# Designing a minibinder for a bacterial FAS1-like dehydratase domain-containing protein

Target sequence: MADKSKLGYEFPVRILAVEKGKIAEFAMAVSQKDSPEKLNPIYADAGAAKKAGYPGIVIPPTFPTCLMFWTQGGLMGVVNSLGINLGRLLHGEEEYEYFGSVCADDVLTGKMRVADMYDKEKKDKPGKFMKFTVLETEMRNQRGELVLKARSTLLER

Starting binder sequence: QYFTPKLPGLRIRMIPDLADMKNPDLEIQMRALFIARKKIEKKIEESGGTPTSVEVTVTEDDLNQ

Folding the sequences together gives this model.
């Protein structure tokens, strides 16, 4: 049942500059604060971030969820490249593993690949299967250091 | 007092549990991911900033809040 023809497919490399304004906006959204001076200062003030032990203004832990939206062809580029039926698509889960800090003014190079593809039988429909695709993105900073691995699991019902 | 997470070594997992929901369009799915982000950020702040692994699930009940 699983069509593994896309296993190991490597997407075009993506480059993203980490901007402090985006960090502050994201931090306000997830904390429901209405101004930067109400934030944890590590997200808005380089001096405070350095006193806390970071190289500079640091990303919130869930900030990588917005990186997929910065490049043209983001999720839809993946959907089209893999032939996923958008009407059947579900986001199964998102996983992040940090290897380093990510801070304002960093330039990240993202390399995404199809890391796994498998089927699972539907719970109440014997002989019917959901198709799973695991996408793994490695992000490296401007010094070539791996800072983040992200996994997205997509499924077609 | 502000507490800060240690990023190196941190693992995060967000699970929008929507497979049994009828007709979850992209807007509903993006709302589920936003709720998951807030839950993760809150858990890290409440833990004192040093967890090595944080996981949340978002349910249909969460979407009805």
């Amino acid at each position: 049942m699983a069509d593994k023809s896309k296993l190991g497919y490597e997407f075009p490399v993506r480059i993203l500059a980490v901007e402090k304004g985006k960090i502050a906006e994201f931090a306000m959204a997830v904390s429901q604060k209405d101004s930067p001076e109400k934030l944890n200062p590590i997200y808005a003030d380089a001096g405070a971030a350095k006193k806390a032990g970071y190289p500079g203004i640091v990303i919130p832990p869930t900030f990588p969820t917005c990186l997929m939206f910065w490049t043209q062809g983001g999720l839809m580029g993946v959907v089209n490249s893999l032939g996923i039926n958008l009407g059947r698509l579900l986001h199964g889960e998102e996983e992040y593993e940090y290897f380093g800090s990510v801070c304002a003014d960093d330039v990240l190079t993202g390399k995404m690949r199809v890391a796994d593809m498998y089927d699972k039988e539907k719970k109440d429909k014997p002989g019917k299967f959901m198709k799973f695709t695991v996408l793994e993105t490695e992000m490296r900073n401007q010094r070539g250091e791996l800072v983040l691995k992200a996994r997205s699991t997509l499924l077609e019902r | 007092q502000y507490f800060t997470p240690k990023l190196p070594g941190l693992r995060i997992r967000m699970i929008p549990d929507l497979a049994d929901m009828k007709n979850p369009d992209l807007e509903i799915q993006m709302r589920a991911l936003f709720i998951a982000r807030k839950k993760i950020e809150k858990k890290i702040e409440e833990s004192g900033g040093t967890p090595t692994s944080v996981e949340v699930t978002v349910t249909e009940d969460d979407l009805n809040q």

All structures and binding changes described here are computational predictions rather than experimental observations.

## Variant 1

What happens when the starting binder, our first reference, takes I to F at position 15, R to M at 37 and I to L at 40?

Prediction: Affinity is much lower, and no reliable pose emerges. In the reference, strand residue I15 only grazes the target, while helix residues R37 and I40 pack against target T62. R37 also hydrogen-bonds to target T65, which methionine is unlikely to do, but the mutations' effects cannot be separated.

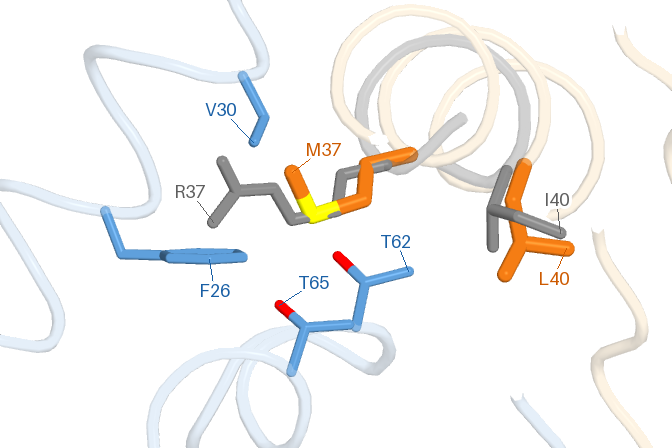
R to M at 37 and I to L at 40 near target F26, V30, T62 and T65, with old side chains gray, new ones orange and target residues blue. Only one of the repeated predictions is pictured each time, with dashes for its possible hydrogen bonds; the text follows the consensus of the predictions, so the two can differ.

## Variant 2

How does Q to Y at helix position 29 affect binding?

Prediction: It greatly impairs binding. Tyrosine still packs on target L90 but loses glutamine's hydrogen bonds to the backbone of target L89 and H91. Binder A19, M21 and P24 also lose their contacts with target R157, suggesting that the slim amide helps position the neighboring loop.

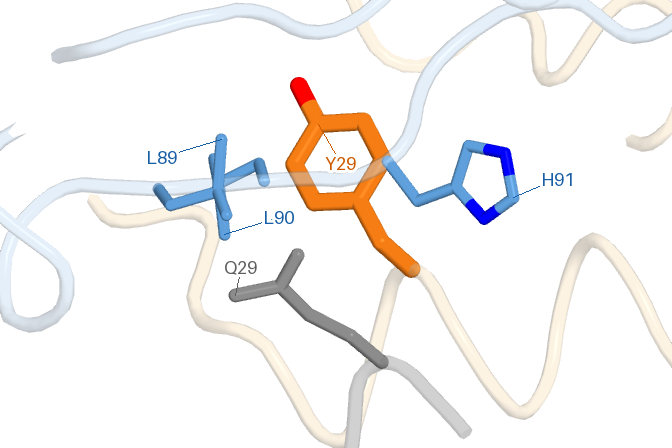
Q to Y at 29 beside target L89, L90 and H91.

## Variant 3

What does L to P at loop position 7 do?

Prediction: Affinity is lower. Leucine packs on target P61 and Y98, whereas proline finds no steady partner. The pose shifts, and binder F3 loses its backbone hydrogen bond to target N40. Leucine's nonpolar reach probably helps anchor this loop.

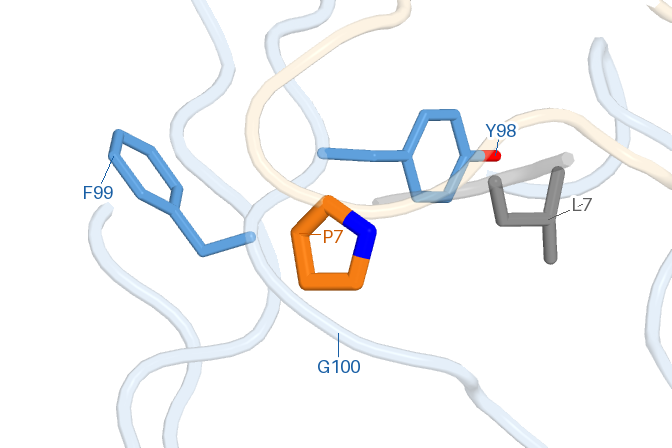
L to P at 7 with target Y98, F99 and G100, the old binder overlaid on the new pose.

## Variant 4

What about L to R at position 7, R to F at 13 and F to N at 34?

Prediction: Binding is severely impaired, with no dependable pose. The mutations put charge at a nonpolar loop contact, remove the strand's salt bridges to target E93 and E95, and replace a helix ring that packs on target A29. Any could contribute.

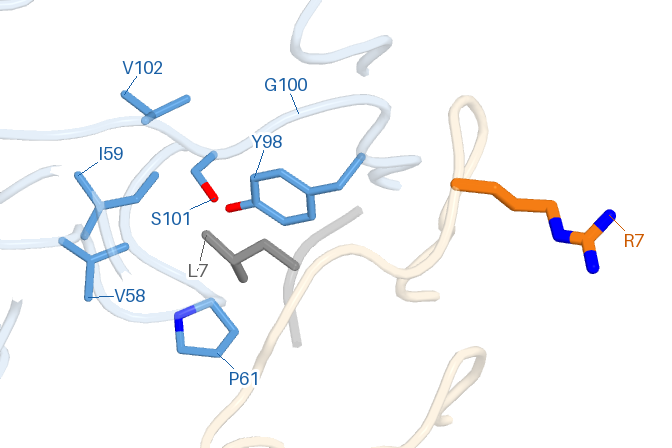
L to R at 7 near target V58, P61 and Y98, overlaid on the reference pose.

## Variant 5

How does the binder fare with R to M at position 11, N to K at 23 and P to D at 24?

Prediction: Affinity is far lower. On the strand, methionine packs on target E95 and E97 but cannot keep arginine's salt bridge to E97. In the loop, neither new residue holds a contact, whereas P24 packs on target L90 and R157 in the reference. Both losses may matter.

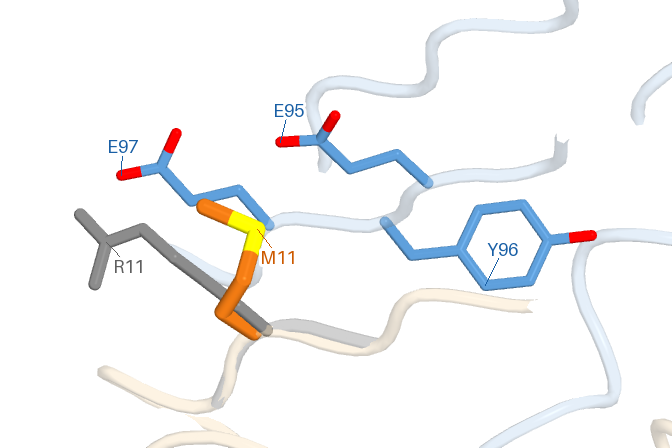
R to M at 11 beside target E95, Y96 and E97.

## Variant 6

What follows from I to R at strand position 15?

Prediction: The mutation impairs binding. Isoleucine only brushes target G92 and E93, while arginine packs on E93 and forms a salt bridge with it. However, binder A19 and M21 lose their backbone hydrogen bonds to target R157, which may outweigh the new charge pair.

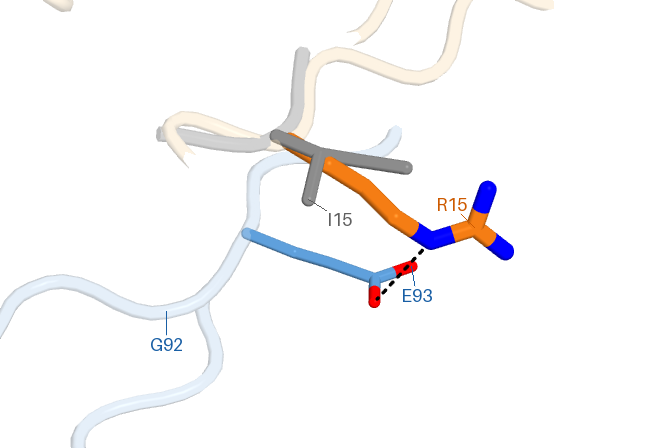
I to R at 15 beside target G92 and E93.

## Variant 7

What is the effect of I to F at helix position 40?

Prediction: Affinity is much lower, and the binder cannot be placed reliably. Isoleucine rests against target T62 in the reference. A rigid ring may not fit there, though without a pose this remains a guess.

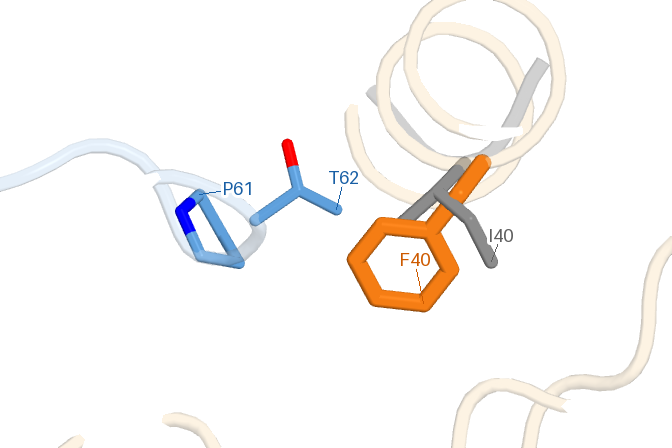
I to F at 40 near target P61 and T62.

## Variant 8

How do L to G at position 7, N to A at 23 and I to V at 40 act together?

Prediction: They strongly impair binding. Loop position 23 still just grazes target R157, and helix position 40 still packs on target T62. Glycine, however, gives up leucine's packing, the pose shifts, and binder Y2 and F3 let go of target N40. The resemblance to variant 3 points to position 7 without isolating it.

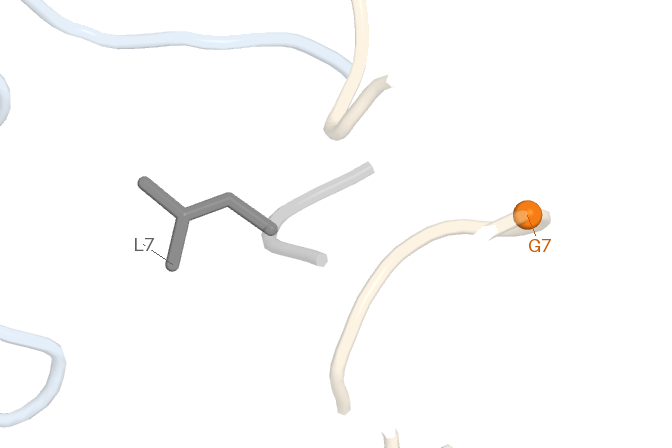
L to G at 7, the old binder overlaid on the new pose, with no target residue close enough to draw.

## Variant 9

What results from I to K at position 12, A to T at 19 and K to L at 38?

Prediction: Affinity is far lower, with no trustworthy pose. In the reference, loop residue A19 bonds through its backbone to target R157, and helix residue K38 packs on target V30. Strand residue I12 lies against target P61 and Y96, so burying a charge there is a plausible, unconfirmed cause.

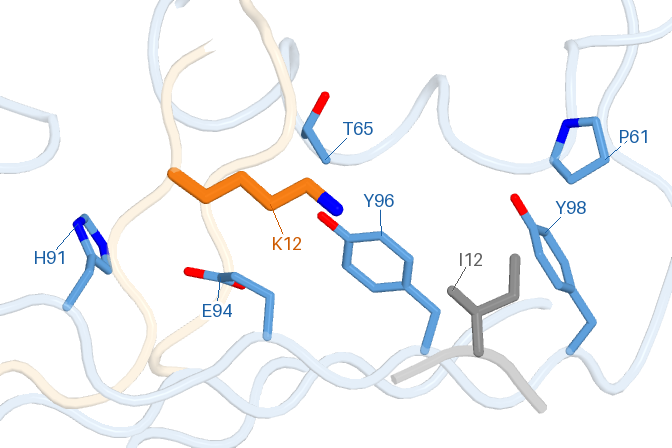
I to K at 12 near target P61, Y96 and Y98, overlaid on the reference pose.

## Variant 10

What does R to I at helix position 37 change?

Prediction: Affinity is about the same, so the reference stays. Isoleucine keeps the packing on target T62 and T65, trades target F26 for V30, and loses the hydrogen bond to T65. Arginine's charge and hydrogen bond appear dispensable.

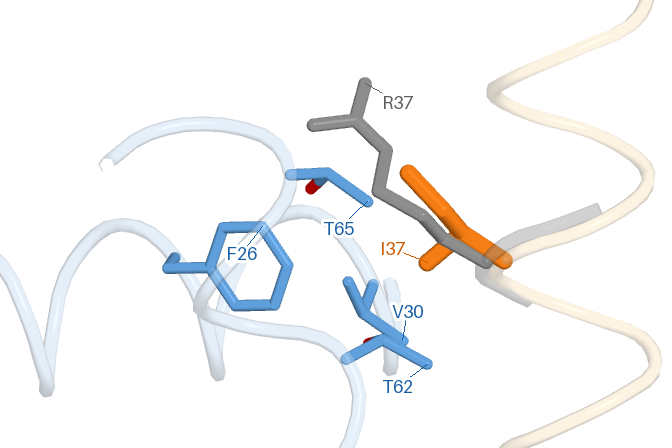
R to I at 37 among target F26, V30, T62 and T65.

## Variant 11

What about Y to L at position 2, M to Y at 14 and Q to Y at 29?

Prediction: Binding is greatly impaired, and the pose is unresolved. In the reference, loop residue Y2 packs on target N40 and P41, and strand residue M14 on target T65 and Y96. The position 29 mutation is costly alone in variant 2, so this says little about the other two.

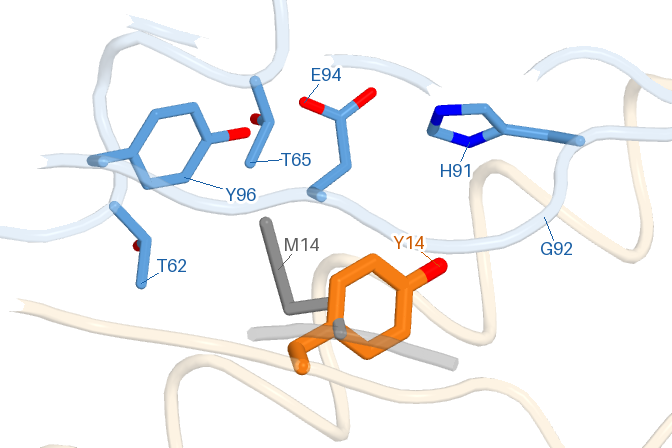
M to Y at 14 near target T65, E94 and Y96.

## Variant 12

How does P to F at strand position 16 affect binding?

Prediction: It improves binding, and this variant becomes the reference. Phenylalanine keeps proline's packing on target H91 and G92, reaches target E93, and adds a backbone hydrogen bond with G92. Proline lacks a backbone NH, so replacing it probably lets the binder's strand pair further along the target's.

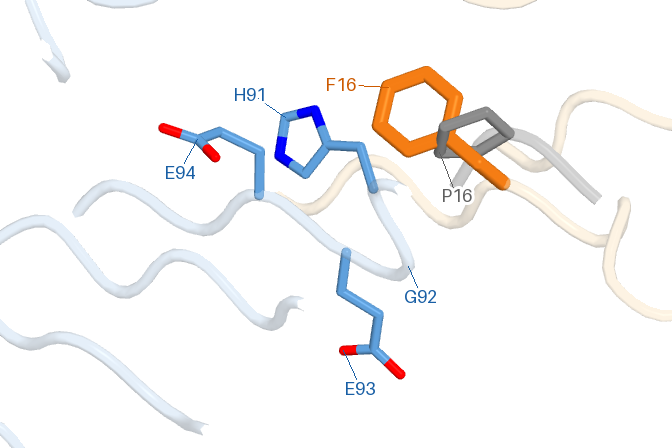
P to F at 16 beside target H91, G92, E93 and E94.

## Variant 13

What happens with F to H at position 3, L to V at 10 and M to R at 14?

Prediction: Affinity is much lower, and no pose is credible. In the reference, loop residue F3 bonds through its backbone to target N40. On the strand, L10 packs on target Y98, and M14 on target T62, T65 and Y96. Arginine may suit that snug site poorly, but it is not tested alone.

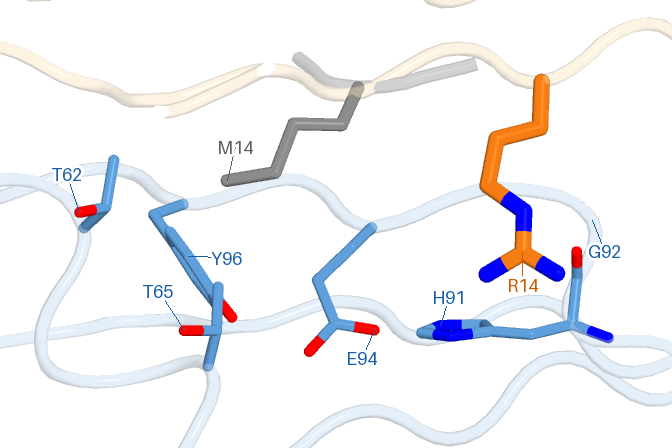
M to R at 14 near target T62, T65 and Y96, overlaid on the reference pose.

## Variant 14

What does A to L at loop position 19 do?

Prediction: Affinity is essentially unchanged, and the reference is kept. Leucine retains the packing on target M130 and the backbone hydrogen bond to target R157, and now also packs against R157. The site seems to accept a larger side chain without rewarding it.

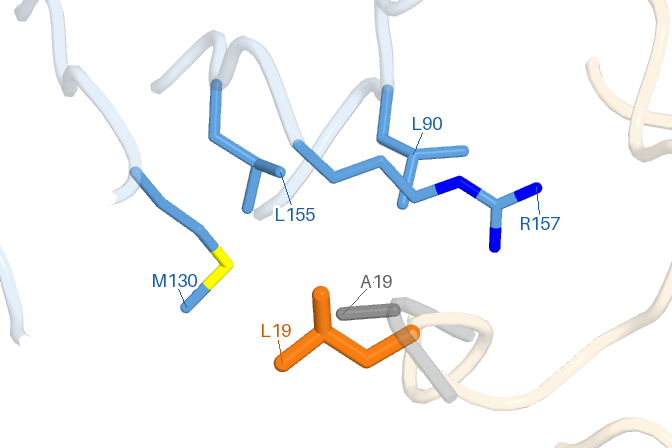
A to L at 19 near target L90, M130, L155 and R157.

## Variant 15

And F to Y at strand position 16?

Prediction: Binding is neither improved nor impaired to any clear degree, so F16 stays. Tyrosine keeps phenylalanine's contacts and adds packing and a hydrogen bond with target E94. That bond may only repay the cost of stripping water from the polar groups.

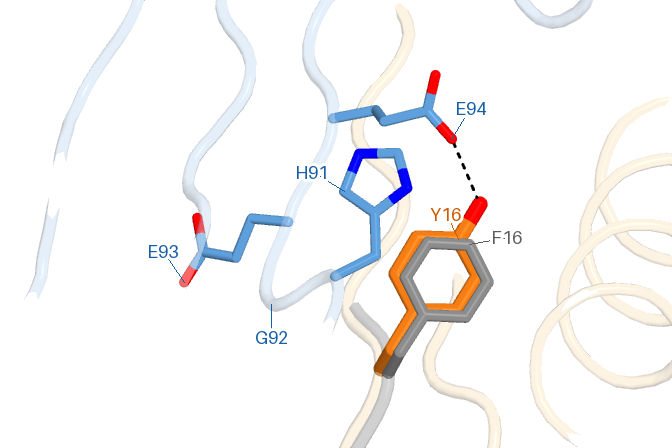
F to Y at 16 beside target H91, G92, E93 and E94.

## Variant 16

How do P to R at position 8, A to L at 19 and R to A at 37 combine?

Prediction: Affinity is higher, and all three mutations enter the reference. Loop position 8 moves its packing from target G100 to F99, and binder L19 adds target L155. On the helix, A37 keeps only target T62, giving up target F26, V30 and T65. Alanine favors helices and might relieve crowding, but no mutation can take sole credit. Since L19 alone is neutral, the gain probably involves at least one of the others.

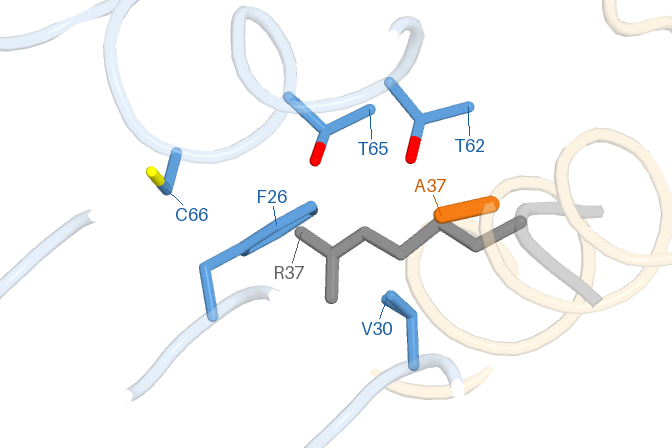
R to A at 37 near target F26, V30, T62 and T65.

## Variant 17

What follows from L to E at strand position 10?

Prediction: The mutation impairs binding. The backbone still pairs with target Y98, but leucine's packing on target P61 and Y98 disappears. A carboxylate is probably a poor match for those rings.

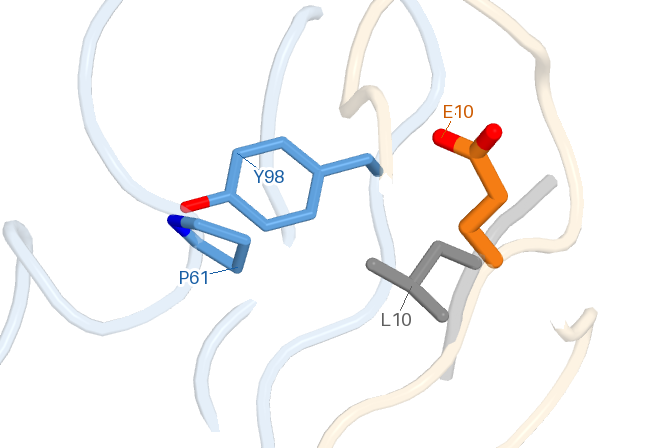
L to E at 10 beside target P61 and Y98.

## Variant 18

What about Y to N at position 2, G to M at 9 and M to Y at 14?

Prediction: Affinity is far lower, and the pose shifts. In the loop, asparagine loses tyrosine's packing on target N40 and P41. The strand slips out of register: binder R8 replaces position 9 in pairing with target Y98, M9 packs on target E95 and E97, and position 14 pairs with target G92 instead of E94. Added bulk at 9 or 14 could drive the slip.

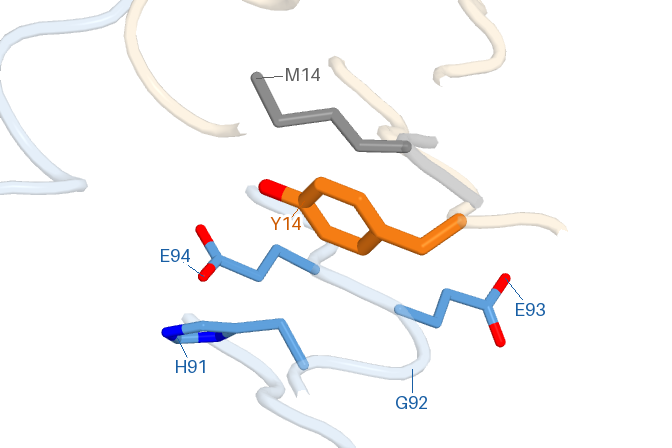
M to Y at 14 with target H91, G92, E93 and E94, the old binder overlaid on the new pose.

## Variant 19

How does the binder respond to L to F at position 7, L to N at 33 and I to L at 44?

Prediction: Affinity stays about level, so the reference stands. In the loop, F7 keeps target P61 and Y98 and adds target Y54, V58, I59 and S101. On the helix, N33 trades packing on target T65 for W70 and hydrogen-bonds to target H91, while L44 still packs on P61. Gains and losses may cancel, but the contacts do not show how.

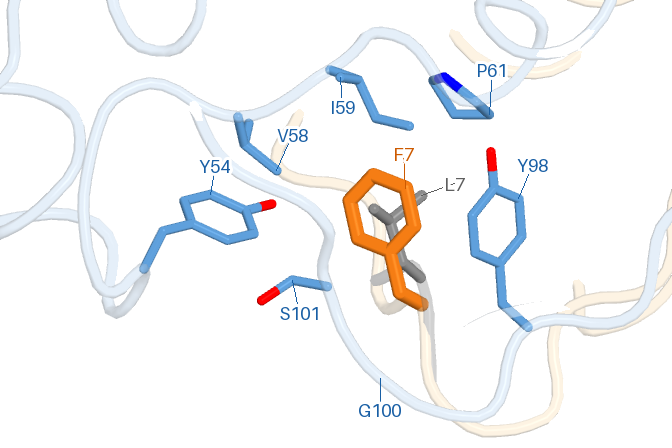
L to F at 7 among target Y54, V58, I59, P61, Y98 and S101.

## The final design

Variant 16 is the best overall, with much higher predicted affinity than the start. It carries P to R at position 8, P to F at 16, A to L at 19 and R to A at 37.

Final sequence: QYFTPKLRGLRIRMIFDLLDMKNPDLEIQMRALFIAAKKIEKKIEESGGTPTSVEVTVTEDDLNQ

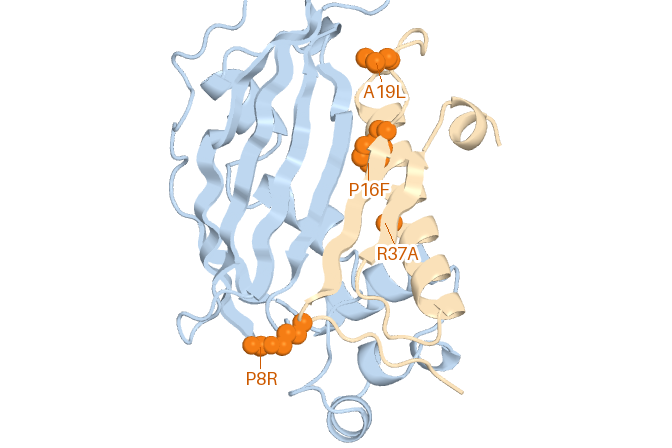
The whole final complex, with the target pale blue, the binder pale orange and side chains that differ from the start as orange spheres.

## What this target wants from a binder

The predictions favor a binder strand, positions 9 to 16, paired in register with target G92 to Y98. An aromatic residue, F or Y, does better than proline at binder position 16, and leucine does better than glutamate at 10. Binder G9, I12, M14 and the salt-bridging R11 and R13 look worth keeping, though they are only mutated in combinations.

In the binder's loops, the predictions favor a sizable nonpolar side chain at 7 against target P61 and Y98, and intact backbone hydrogen bonds from 19 and 21 to target R157. The best design also has Y2 against target N40 and P41, and R8 against target F99.

On the binder's helix, they favor Q29 bonding to the backbone of target L89 and H91, and I40 against target T62, where E41 also hydrogen-bonds. Position 37 tolerates isoleucine and is alanine in the best design.

They argue against proline at binder position 7, aromatic rings at 29 or 40, and charge on the strand's nonpolar face. An extra polar contact is no guarantee either: the salt bridge from binder R15 comes with lower predicted affinity, and the hydrogen bond from binder Y16 brings no clear gain.